Biochemist: The target is serine acetyltransferase from Zymobacter: MASPRYAHLKRCLKAEVLRKRPAFSWWAIAGRLLCEKEKRFYFLWRLAEYLHTSPSRAQHWLAQKITHRLYYAYGCDIELGTCIGPGLRIRHYSGIVINKHAHIGANCTLRQNTTIGAASPDISRITLGDNVSVGANVCIVGDNLQIGNNVTIGAAAFINKNIADNSVCYSRHVLVIREKELGEQTL

The starting minibinder is: SRKEEAREVLERILESIERKAGHGNEDSIMIAIGIFFILLENEDDDDDVDEKELEEMVDVVDLFLL

The two are predicted to dock like this:
Amino acid sequence: MASPRYAHLKRCLKAEVLRKRPAFSWWAIAGRLLCEKEKRFYFLWRLAEYLHTSPSRAQHWLAQKITHRLYYAYGCDIELGTCIGPGLRIRHYSGIVINKHAHIGANCTLRQNTTIGAASPDISRITLGDNVSVGANVCIVGDNLQIGNNVTIGAAAFINKNIADNSVCYSRHVLVIREKELGEQTL
Amino acid sequence: SRKEEAREVLERILESIERKAGHGNEDSIMIAIGIFFILLENEDDDDDVDEKELEEMVDVVDLFLL
């Protein structure tokens, strides 16, 4: 087993399952997963990440099974091969779809109905830095898209441009309100 | 030995899969199998996992398998 793979797993589980307390131990992990079942998403995803990088066919099989379980149970589709730094937060799991070409830094927040997708399937790379907060219903699409550190993306934004470190970006939407014309809708 | 211990854990995992399949215990089984694979990969490598940690991992697998 590669030492960096296991160290990464433990760092992620500490940050995502245990958070501030207690210190890492497998008993602490077990207790949290029994008491706070929503935390099982982080454990199972990090487990799939770990298993996916193994040369073992059995581990790859289990990683795929875990991915299917996460999609079924949470409505969350983060492809195997996606790289995500420690401290991931997901606020409302459903509708998240992330392409395997995404590289996401540490301490990022994702929200429901967010898509990170590549335009070209073979060699695209979408990079988000550290401390990125992604609003609900955001679509991040590109081939070689770079989003810097400490970026906040407002809800419903469509992102197809590079974003510098320490930025806030959002779309402004114009709401049009008018009275219905007589007979316009009868039901 | 550790290899005999690991085989016994694997047999319990396989029996649990047969017994629990389709009964809503999939998360617990996946957790147990996953921790078991981590245990196997660290059996011969003392740099990252010490004996106490290995014992904890075995106990946690047992907990999720009952």
């Amino acid at each position: 087993m590669a030492s960096p793979r296991y160290a990464h797993l433990k760092r992620c589980l500490k940050a995502e399952v245990l958070r501030k307390r207690p210190a890492f131990s497998w008993w602490a992990i077990a207790g949290r997963l029994l008491c706070e079942k929503e935390k099982r998403f982080y454990f199972l995803w990090r487990l799939a990440e770990y298993l996916h990088t193994s040369p073992s066919r059995a581990q790859h099989w289990l990683a795929q099974k875990i991915t299917h379980r996460l999609y079924y149970a949470y409505g969350c589709d983060i492809e195997l091969g996606t790289c995500i730094g420690p401290g991931l937060r997901i606020r409302h799991y459903s509708g998240i779809v992330i392409n395997k070409h995404a590289h996401i830094g540490a301490n990022c927040t994702l929200r429901q109905n967010t898509t990170i997708g590549a335009a070209s399937p073979d060699i695209s790379r979408i990079t988000l830095g550290d401390n990125v907060s992604v609003g609900a219903n955001v679509c991040i699409v590109g081939d070689n898209l770079q989003i810097g550190n400490n970026v906040t993306i407002g809800a419903a934004a469509f992102i197809n441009k590079n974003i510098a470190d320490n930025s806030v970006c959002y779309s402004r939407h114009v709401l049009v309100i008018r009275e219905k014309e007589l007979g316009e809708q009868t039901l | 030995s550790r290899k005999e211990e690991a085989r016994e854990v694997l047999e319990r995992i396989l029996e649990s899969i047969e017994r629990k399949a389709g009964h809503g215990n999939e998360d617990s089984i996946m957790i147990a199998i996953g921790i078991f694979f981590i245990l196997l990969e660290n059996e011969d490598d003392d740099d990252d996992v010490d004996e106490k940690e290995l014992e904890e991992m075995v106990d946690v697998v047992d907990l999720f398998l009952l």

Structural biologist: Every structure and binding outcome here is computed, not measured.

Biochemist: What happens with tryptophan in place of the binder's Ile38 and leucine in place of Glu56?

Structural biologist: Ile38 sits against target Tyr6, Leu9, Leu47 and Tyr50, while Glu56 hydrogen-bonds to the backbone of target Trp26 and touches Trp27. The variant is a far poorer predicted binder, with no reliable placement on the target. Tryptophan may be too bulky, and leucine's side chain cannot hydrogen-bond.

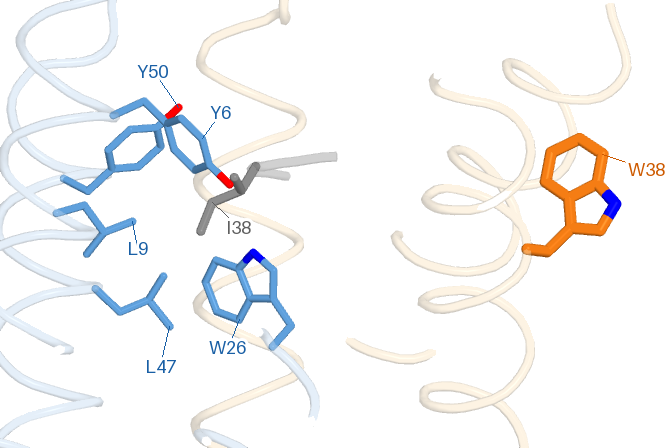
Tryptophan in place of Ile38, overlaid on the parent pose near target Tyr6, Leu9, Leu47 and Tyr50, with the old side chain gray, the new orange and the target blue. The close-ups each come from a single predicted structure, whose polar contacts are dashed; the discussion ignores those that don't recur across predictions.

Biochemist: And leucine in place of Met30?

Structural biologist: Met30, on the binder's second helix, lies against target Lys65, Ile66 and Arg69. This single mutation is predicted to boost binding greatly, so the variant becomes the parent sequence. Leucine keeps Ile66 and Arg69. Being less flexible and comfortable in a helix, it may fit this patch at lower cost.

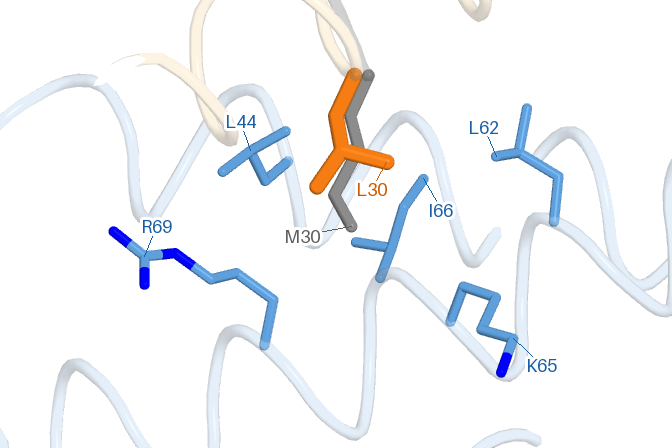
Leucine in place of Met30, near target Lys65, Ile66 and Arg69.

Biochemist: What about glutamine in place of Glu26, tyrosine in place of Glu53 and methionine in place of Leu63?

Structural biologist: Glu26 forms a salt bridge with target Arg69. Glu53 forms one with target Lys10, hydrogen-bonds to Tyr6 and touches Trp26, while Leu63 meets target Leu34. The mutations are predicted to diminish binding sharply. The binder sits differently, with Gln26 at target Tyr6 and the other two making no lasting contact. Losing both salt bridges may unmoor it.

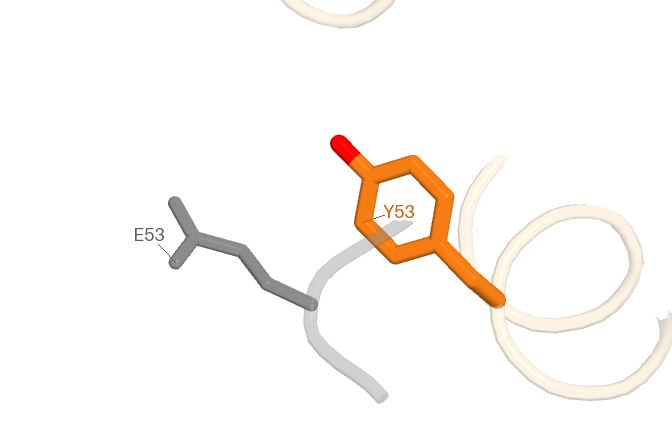
Tyrosine in place of Glu53, with the binders superimposed and no target residue near enough to draw.

Biochemist: How about phenylalanine in place of Asp27, valine in place of Ile33 and methionine in place of Leu63?

Structural biologist: Asp27 touches target Arg40 and pairs with Arg69; Ile33 and Leu63 meet target Leu62 and Leu34, respectively. This is a much poorer predicted binder. Phe27 reaches target Leu44, Arg69 and Tyr74, and Met63 adds target Trp27 and Ala30, but Val33 only grazes Leu62 and binder Leu30 loses Arg69. The extra packing may not repay the lost salt bridge.

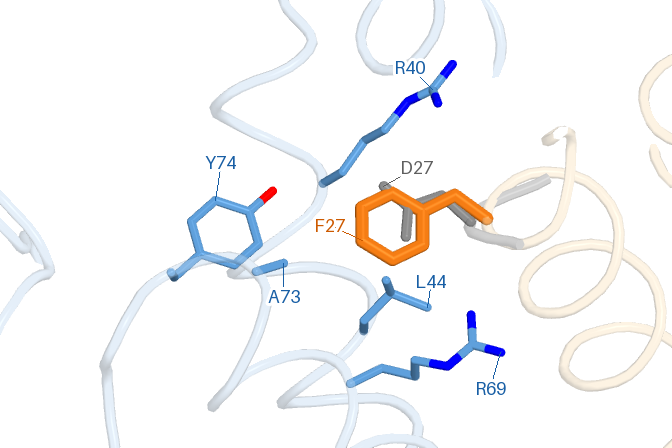
Phenylalanine in place of Asp27, near target Arg40, Leu44, Arg69 and Tyr74.

Biochemist: And valine in place of Leu30, leucine in place of Phe37 and aspartate in place of Glu56?

Structural biologist: Leu30 covers target Ile66 and Arg69, Phe37 covers target Leu51, Gln59 and Leu62, and Glu56 holds the target's Trp26 backbone. The variant is predicted to diminish binding severely, and no dependable arrangement emerges. All three side chains shrink, so they may fall short of their partners.

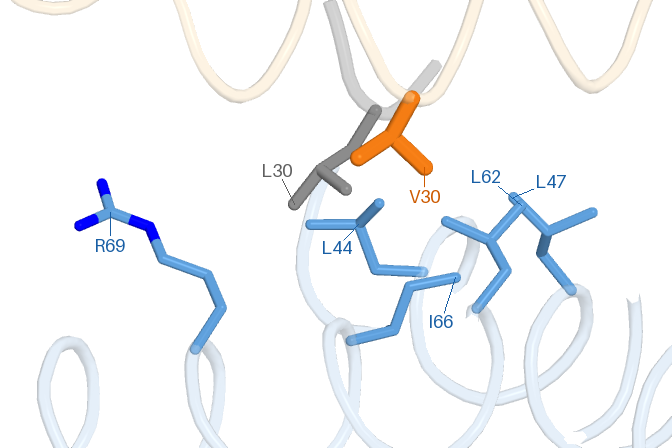
Valine in place of Leu30, overlaid on the parent pose near target Ile66 and Arg69.

Biochemist: What of lysine in place of Leu30, aspartate in place of Ile33 and aspartate in place of Glu53?

Structural biologist: Leu30 and Ile33 cover target Ile66, Arg69 and Leu62, while Glu53 engages target Tyr6, Lys10 and Trp26. The result is a far poorer predicted binder, whose position is uncertain. Burying charges against the target's Ile66 and Leu62 is probably costly, and Asp53 has less reach.

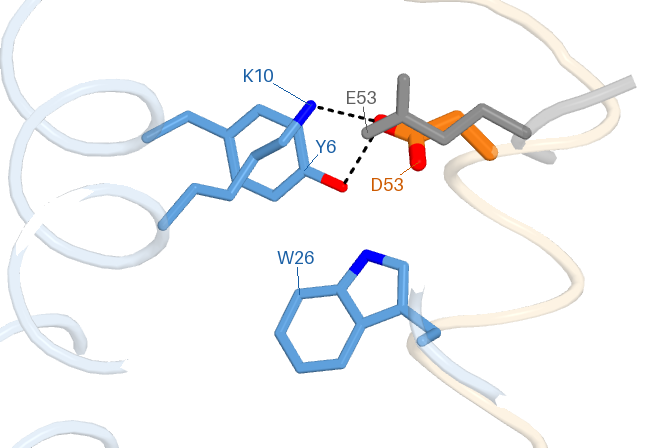
Aspartate in place of Glu53, near target Tyr6, Lys10 and Trp26.

Biochemist: Suppose we have glutamate in place of Asp27 and leucine in place of Asn42?

Structural biologist: Asp27 sits by target Arg40 and Arg69; Asn42 touches target Tyr6 and hydrogen-bonds to Tyr50. The pair is predicted to diminish binding greatly. The binder shifts, bringing Glu27 to target Tyr50 and Gln59, and Leu42 to Arg69, while Leu30 leaves target Ile66. The contacts don't explain why it moves.

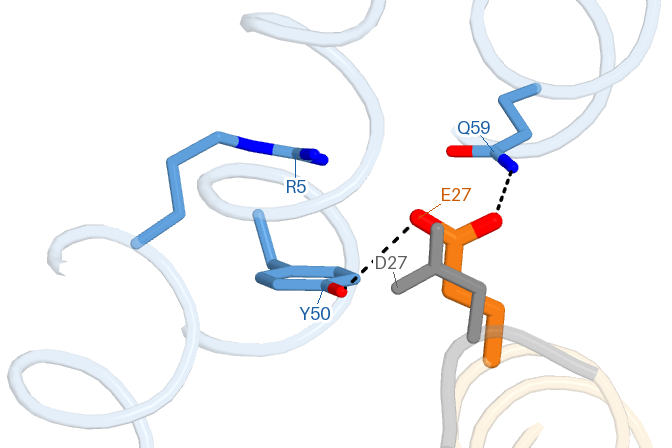
Glutamate in place of Asp27, with the binders superimposed, near target Arg5, Tyr50 and Gln59.

Biochemist: And leucine in place of Asn42 with proline in place of Asp48?

Structural biologist: Asn42 meets target Tyr6 and Tyr50. Asp48, in a binder loop, touches target Met1 and Ala2 and hydrogen-bonds to the Met1 backbone. This variant is a better predicted binder and becomes the parent sequence. Leu42 rests on Tyr6, Pro48 has no stable partner, and binder Asp47 picks up Ala2. Leucine may suit the aromatic ring and proline may stiffen the loop, though their effects can't be separated.

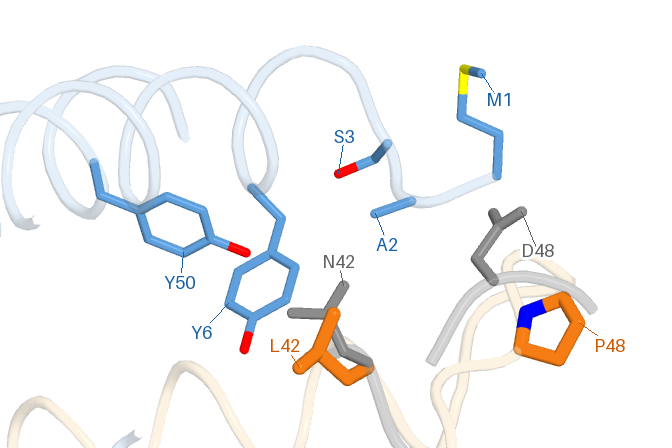
Proline in place of Asp48 and leucine in place of Asn42, near target Met1, Ala2, Tyr6 and Tyr50.

Biochemist: What about phenylalanine in place of Ile35 and isoleucine in place of Leu63?

Structural biologist: Ile35 lies against target Trp26 and Phe43, and Leu63 against target Leu34. These mutations make a much poorer predicted binder. Both keep their partners, and Ile63 adds target Trp27, but binder Glu53 loses Trp26 and binder Phe64 loses Leu34. The altered shapes may nudge the binder's third helix out of place.

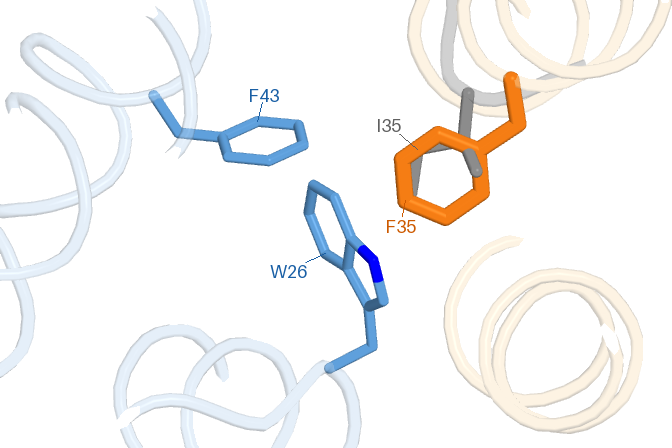
Phenylalanine in place of Ile35, near target Trp26 and Phe43.

Biochemist: And glutamate in place of Asp27, glutamine in place of Ile33 and valine in place of Ile38?

Structural biologist: Asp27 pairs with target Arg69, Ile33 touches target Leu62, and Ile38 meets target Tyr6, Leu9, Leu47 and Tyr50. The combination is predicted to boost binding and is carried forward. Glu27 bridges both Arg40 and Arg69 on the target and touches Leu44; Gln33 keeps Leu62, and Val38 gives up only Leu47. Glutamate's reach may help, but it also appears in an earlier, poorer variant, so context matters.

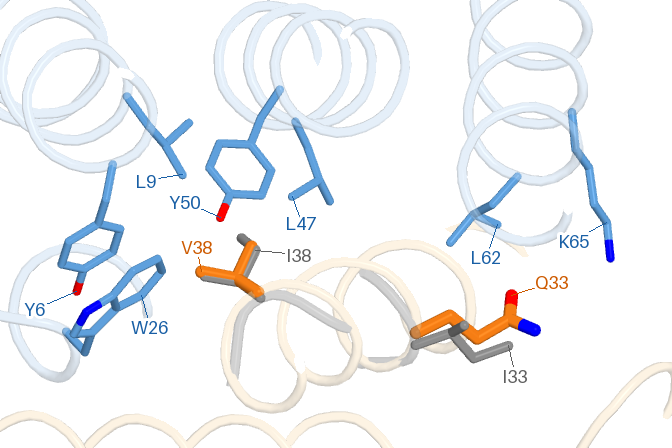
Valine in place of Ile38 and glutamine in place of Ile33, near target Tyr6, Leu9, Tyr50 and Leu62.

Biochemist: How about arginine in place of Glu27, lysine in place of Glu41 and serine in place of Leu63?

Structural biologist: Glu27 bridges target Arg40 and Arg69, Glu41 pairs with target Arg5 and hydrogen-bonds to Tyr50, and Leu63 now only skims the target. The mutations are predicted to diminish binding sharply. The binder slides and Glu26 also loses Arg69. Lys41 keeps Tyr50, Ser63 touches target Trp27, and Arg27 hardly makes contact. Repulsion from the target's arginines is a likely cause.

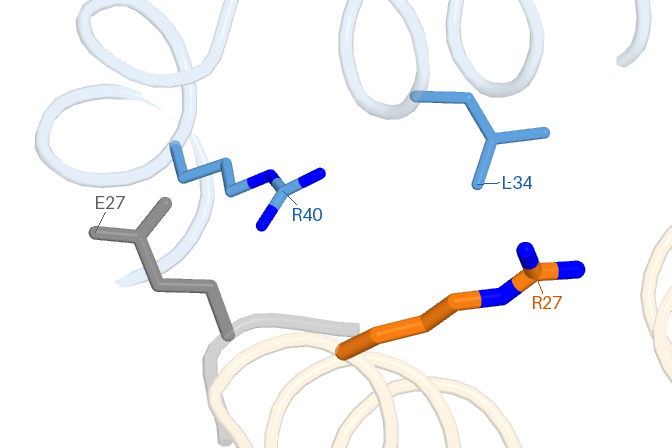
Arginine in place of Glu27, with the binders superimposed, near target Leu34 and Arg40.

Biochemist: And arginine in place of Glu27, isoleucine in place of Val60 and isoleucine in place of Phe64?

Structural biologist: Glu27 holds the target's Arg40 and Arg69. Val60 sits on target Trp26, Trp27 and Ala30, and Phe64 on target Ala30, Leu33 and Leu34. This is a far poorer predicted binder, with no trustworthy pose. Charge reversal may again contribute, as may reshaping the nonpolar face.

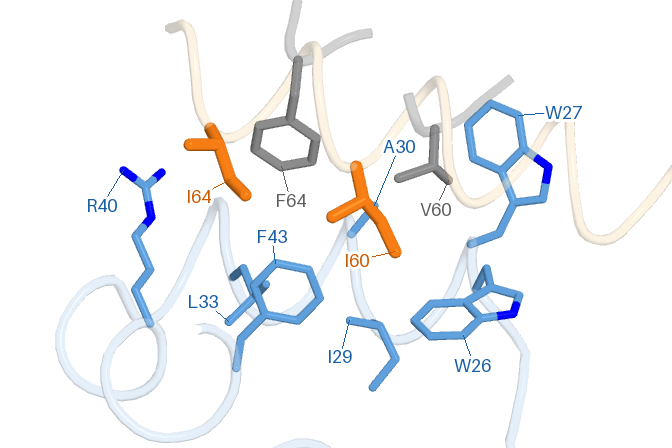
Isoleucine in place of both Val60 and Phe64, near target Trp26, Trp27, Ala30 and Leu33.

Biochemist: What of isoleucine in place of Ser28, glycine in place of Glu41 and leucine in place of Asp47?

Structural biologist: Ser28 brushes target Arg40, Glu41 engages target Arg5 and Tyr50, and Asp47 touches target Ala2 and hydrogen-bonds to the Ser3 backbone. The variant is a poorer predicted binder. Ile28 remains peripheral, Gly41 has no lasting contact, and Leu47 merely touches Ser3. The lost polar bonds probably matter, and glycine may loosen the helix.

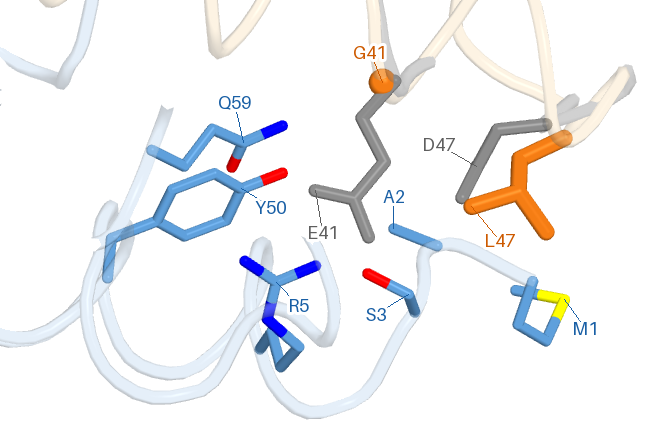
Leucine in place of Asp47 and glycine in place of Glu41, near target Ala2, Ser3, Arg5 and Tyr50.

Biochemist: And methionine in place of Leu42, tryptophan in place of Val60 and tyrosine in place of Leu63?

Structural biologist: Leu42 rests on target Tyr6, Val60 nestles against target Trp26, Trp27 and Ala30, and Leu63 skims the surface nearby. Together the mutations are predicted to diminish binding greatly, leaving the placement unresolved. Two large rings may crowd a surface that accommodates valine.

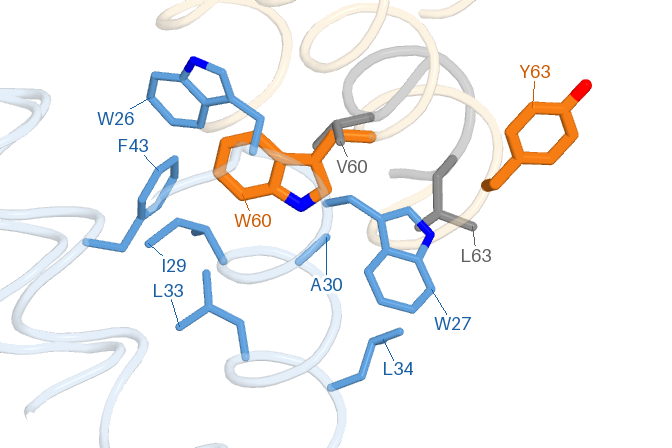
Tryptophan in place of Val60 and tyrosine in place of Leu63, near target Trp26, Trp27, Ala30 and Leu34.

Biochemist: What about phenylalanine in place of Glu26, glutamine in place of Glu27 and isoleucine in place of Val38?

Structural biologist: Both glutamates pair with target Arg69, Glu27 also with Arg40, and Val38 touches target Tyr6, Leu9 and Tyr50. This makes a poorer predicted binder. Phe26 only grazes Arg69, Gln27 hydrogen-bonds to Arg40, and Ile38 regains target Leu47. Those contacts apparently cannot replace the salt bridges.

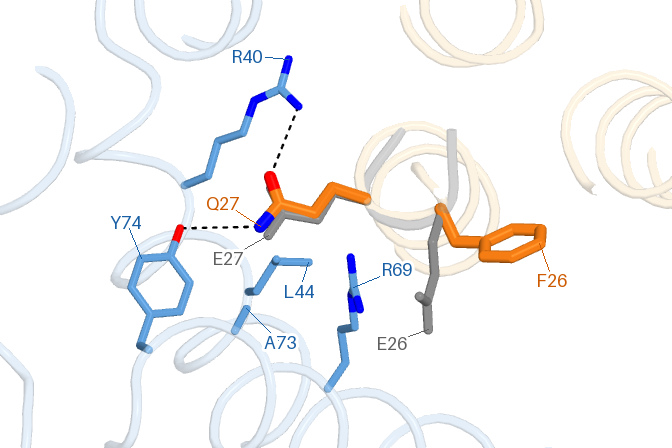
Glutamine in place of Glu27 and phenylalanine in place of Glu26, near target Arg40, Leu44 and Arg69.

Biochemist: And valine in place of Leu42, aspartate in place of Met57 and isoleucine in place of Phe64?

Structural biologist: Leu42 meets target Tyr6, Met57 target Trp26, and Phe64 target Ala30, Leu33 and Leu34. The variant is a much poorer predicted binder and cannot be placed reliably. It probably suffers from putting charge against tryptophan while shrinking two nonpolar contacts.

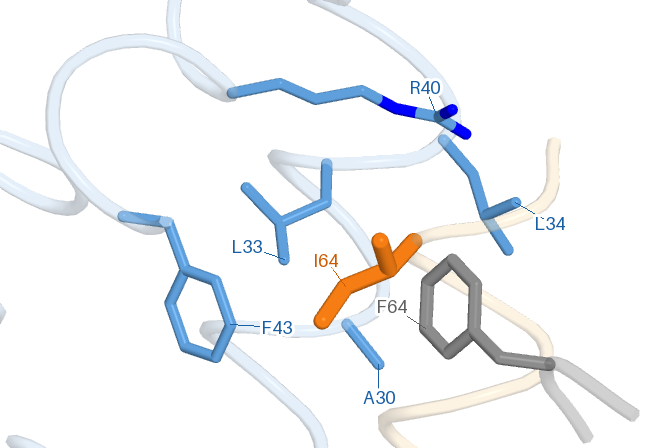
Isoleucine in place of Phe64, overlaid on the parent pose near target Ala30, Leu33 and Leu34.

Biochemist: How about tyrosine in place of Leu30, methionine in place of Leu42 and isoleucine in place of Phe64?

Structural biologist: Leu30 covers target Lys65, Ile66 and Arg69, Leu42 target Tyr6, and Phe64 the patch around target Leu33. The mutations are predicted to diminish binding. Tyr30 adds target Leu62 and Met42 keeps Tyr6, but Ile64 loses steady contact and binder Glu27 loses its bridge to target Arg40. Isoleucine may be too short here, and tyrosine may displace its neighbors.

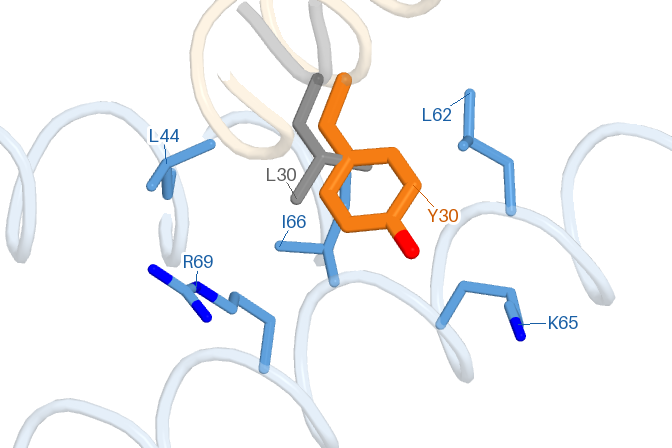
Tyrosine in place of Leu30, near target Leu62, Lys65, Ile66 and Arg69.

Biochemist: And asparagine in place of Glu41, glutamate in place of Asp47 and asparagine in place of Glu55?

Structural biologist: Glu41 engages target Arg5 and Tyr50, Asp47 meets target Ala2 and the Ser3 backbone, and Glu55 has no regular partner. The variant is a better predicted binder and is kept. Asn41 gives up the salt bridge but hydrogen-bonds to Tyr50 and target Gln59, while Glu47 bonds to both backbone and side chain of Ser3. Asn55 stays off the target. The new hydrogen bonds may explain the gain, though no mutation is isolated.

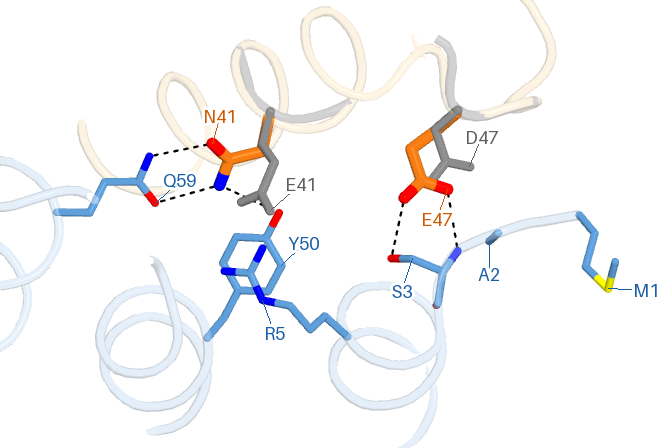
Asparagine in place of Glu41 and glutamate in place of Asp47, near target Ser3, Arg5, Tyr50 and Gln59.

Biochemist: Which design is best overall?

Structural biologist: That last variant, a far better predicted binder than the start, with a confidently modelled interface: SRKEEAREVLERILESIERKAGHGNEESILIAQGIFFVLLNLEDDDEPVDEKELNEMVDVVDLFLL

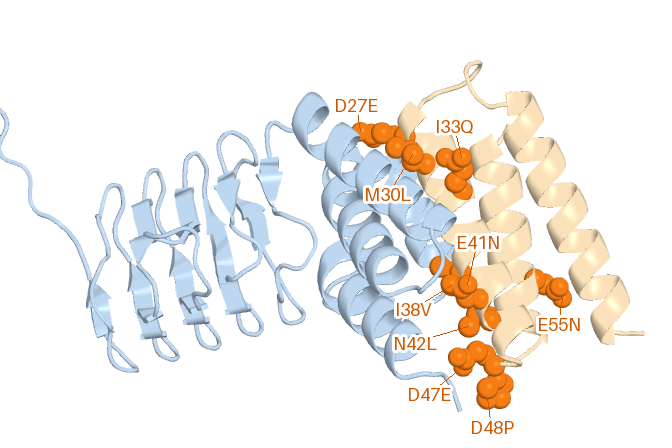
The final complex, with the target pale blue, the binder pale orange and side chains that differ from the start as orange spheres.

Biochemist: So what does this target want?

Structural biologist: The predictions favor acids at binder positions 26 and 27, facing target Arg69 and Arg40, and leucine at 30 against target Ile66, the only gain traced to one mutation. Along that helix, nonpolar Ile31, Ile35, Phe37, Val38 and Leu42 cover the target's aromatic and leucine side chains, while position 33 tolerates glutamine. Position 41 suits a hydrogen-bonding partner for target Tyr50 and Gln59, and the loop suits Glu47 by target Ser3, followed by proline.

On the third helix, they favor keeping Glu53 for target Tyr6 and Lys10, Glu56 for the target's Trp26 backbone, and Met57, Val60 and Phe64 for the surface from target Trp26 to Leu34. They disfavor positive charge facing the arginines, charge on nonpolar patches, tryptophan at 38 or 60, and isoleucine at 64, although all these warnings come from combined mutations.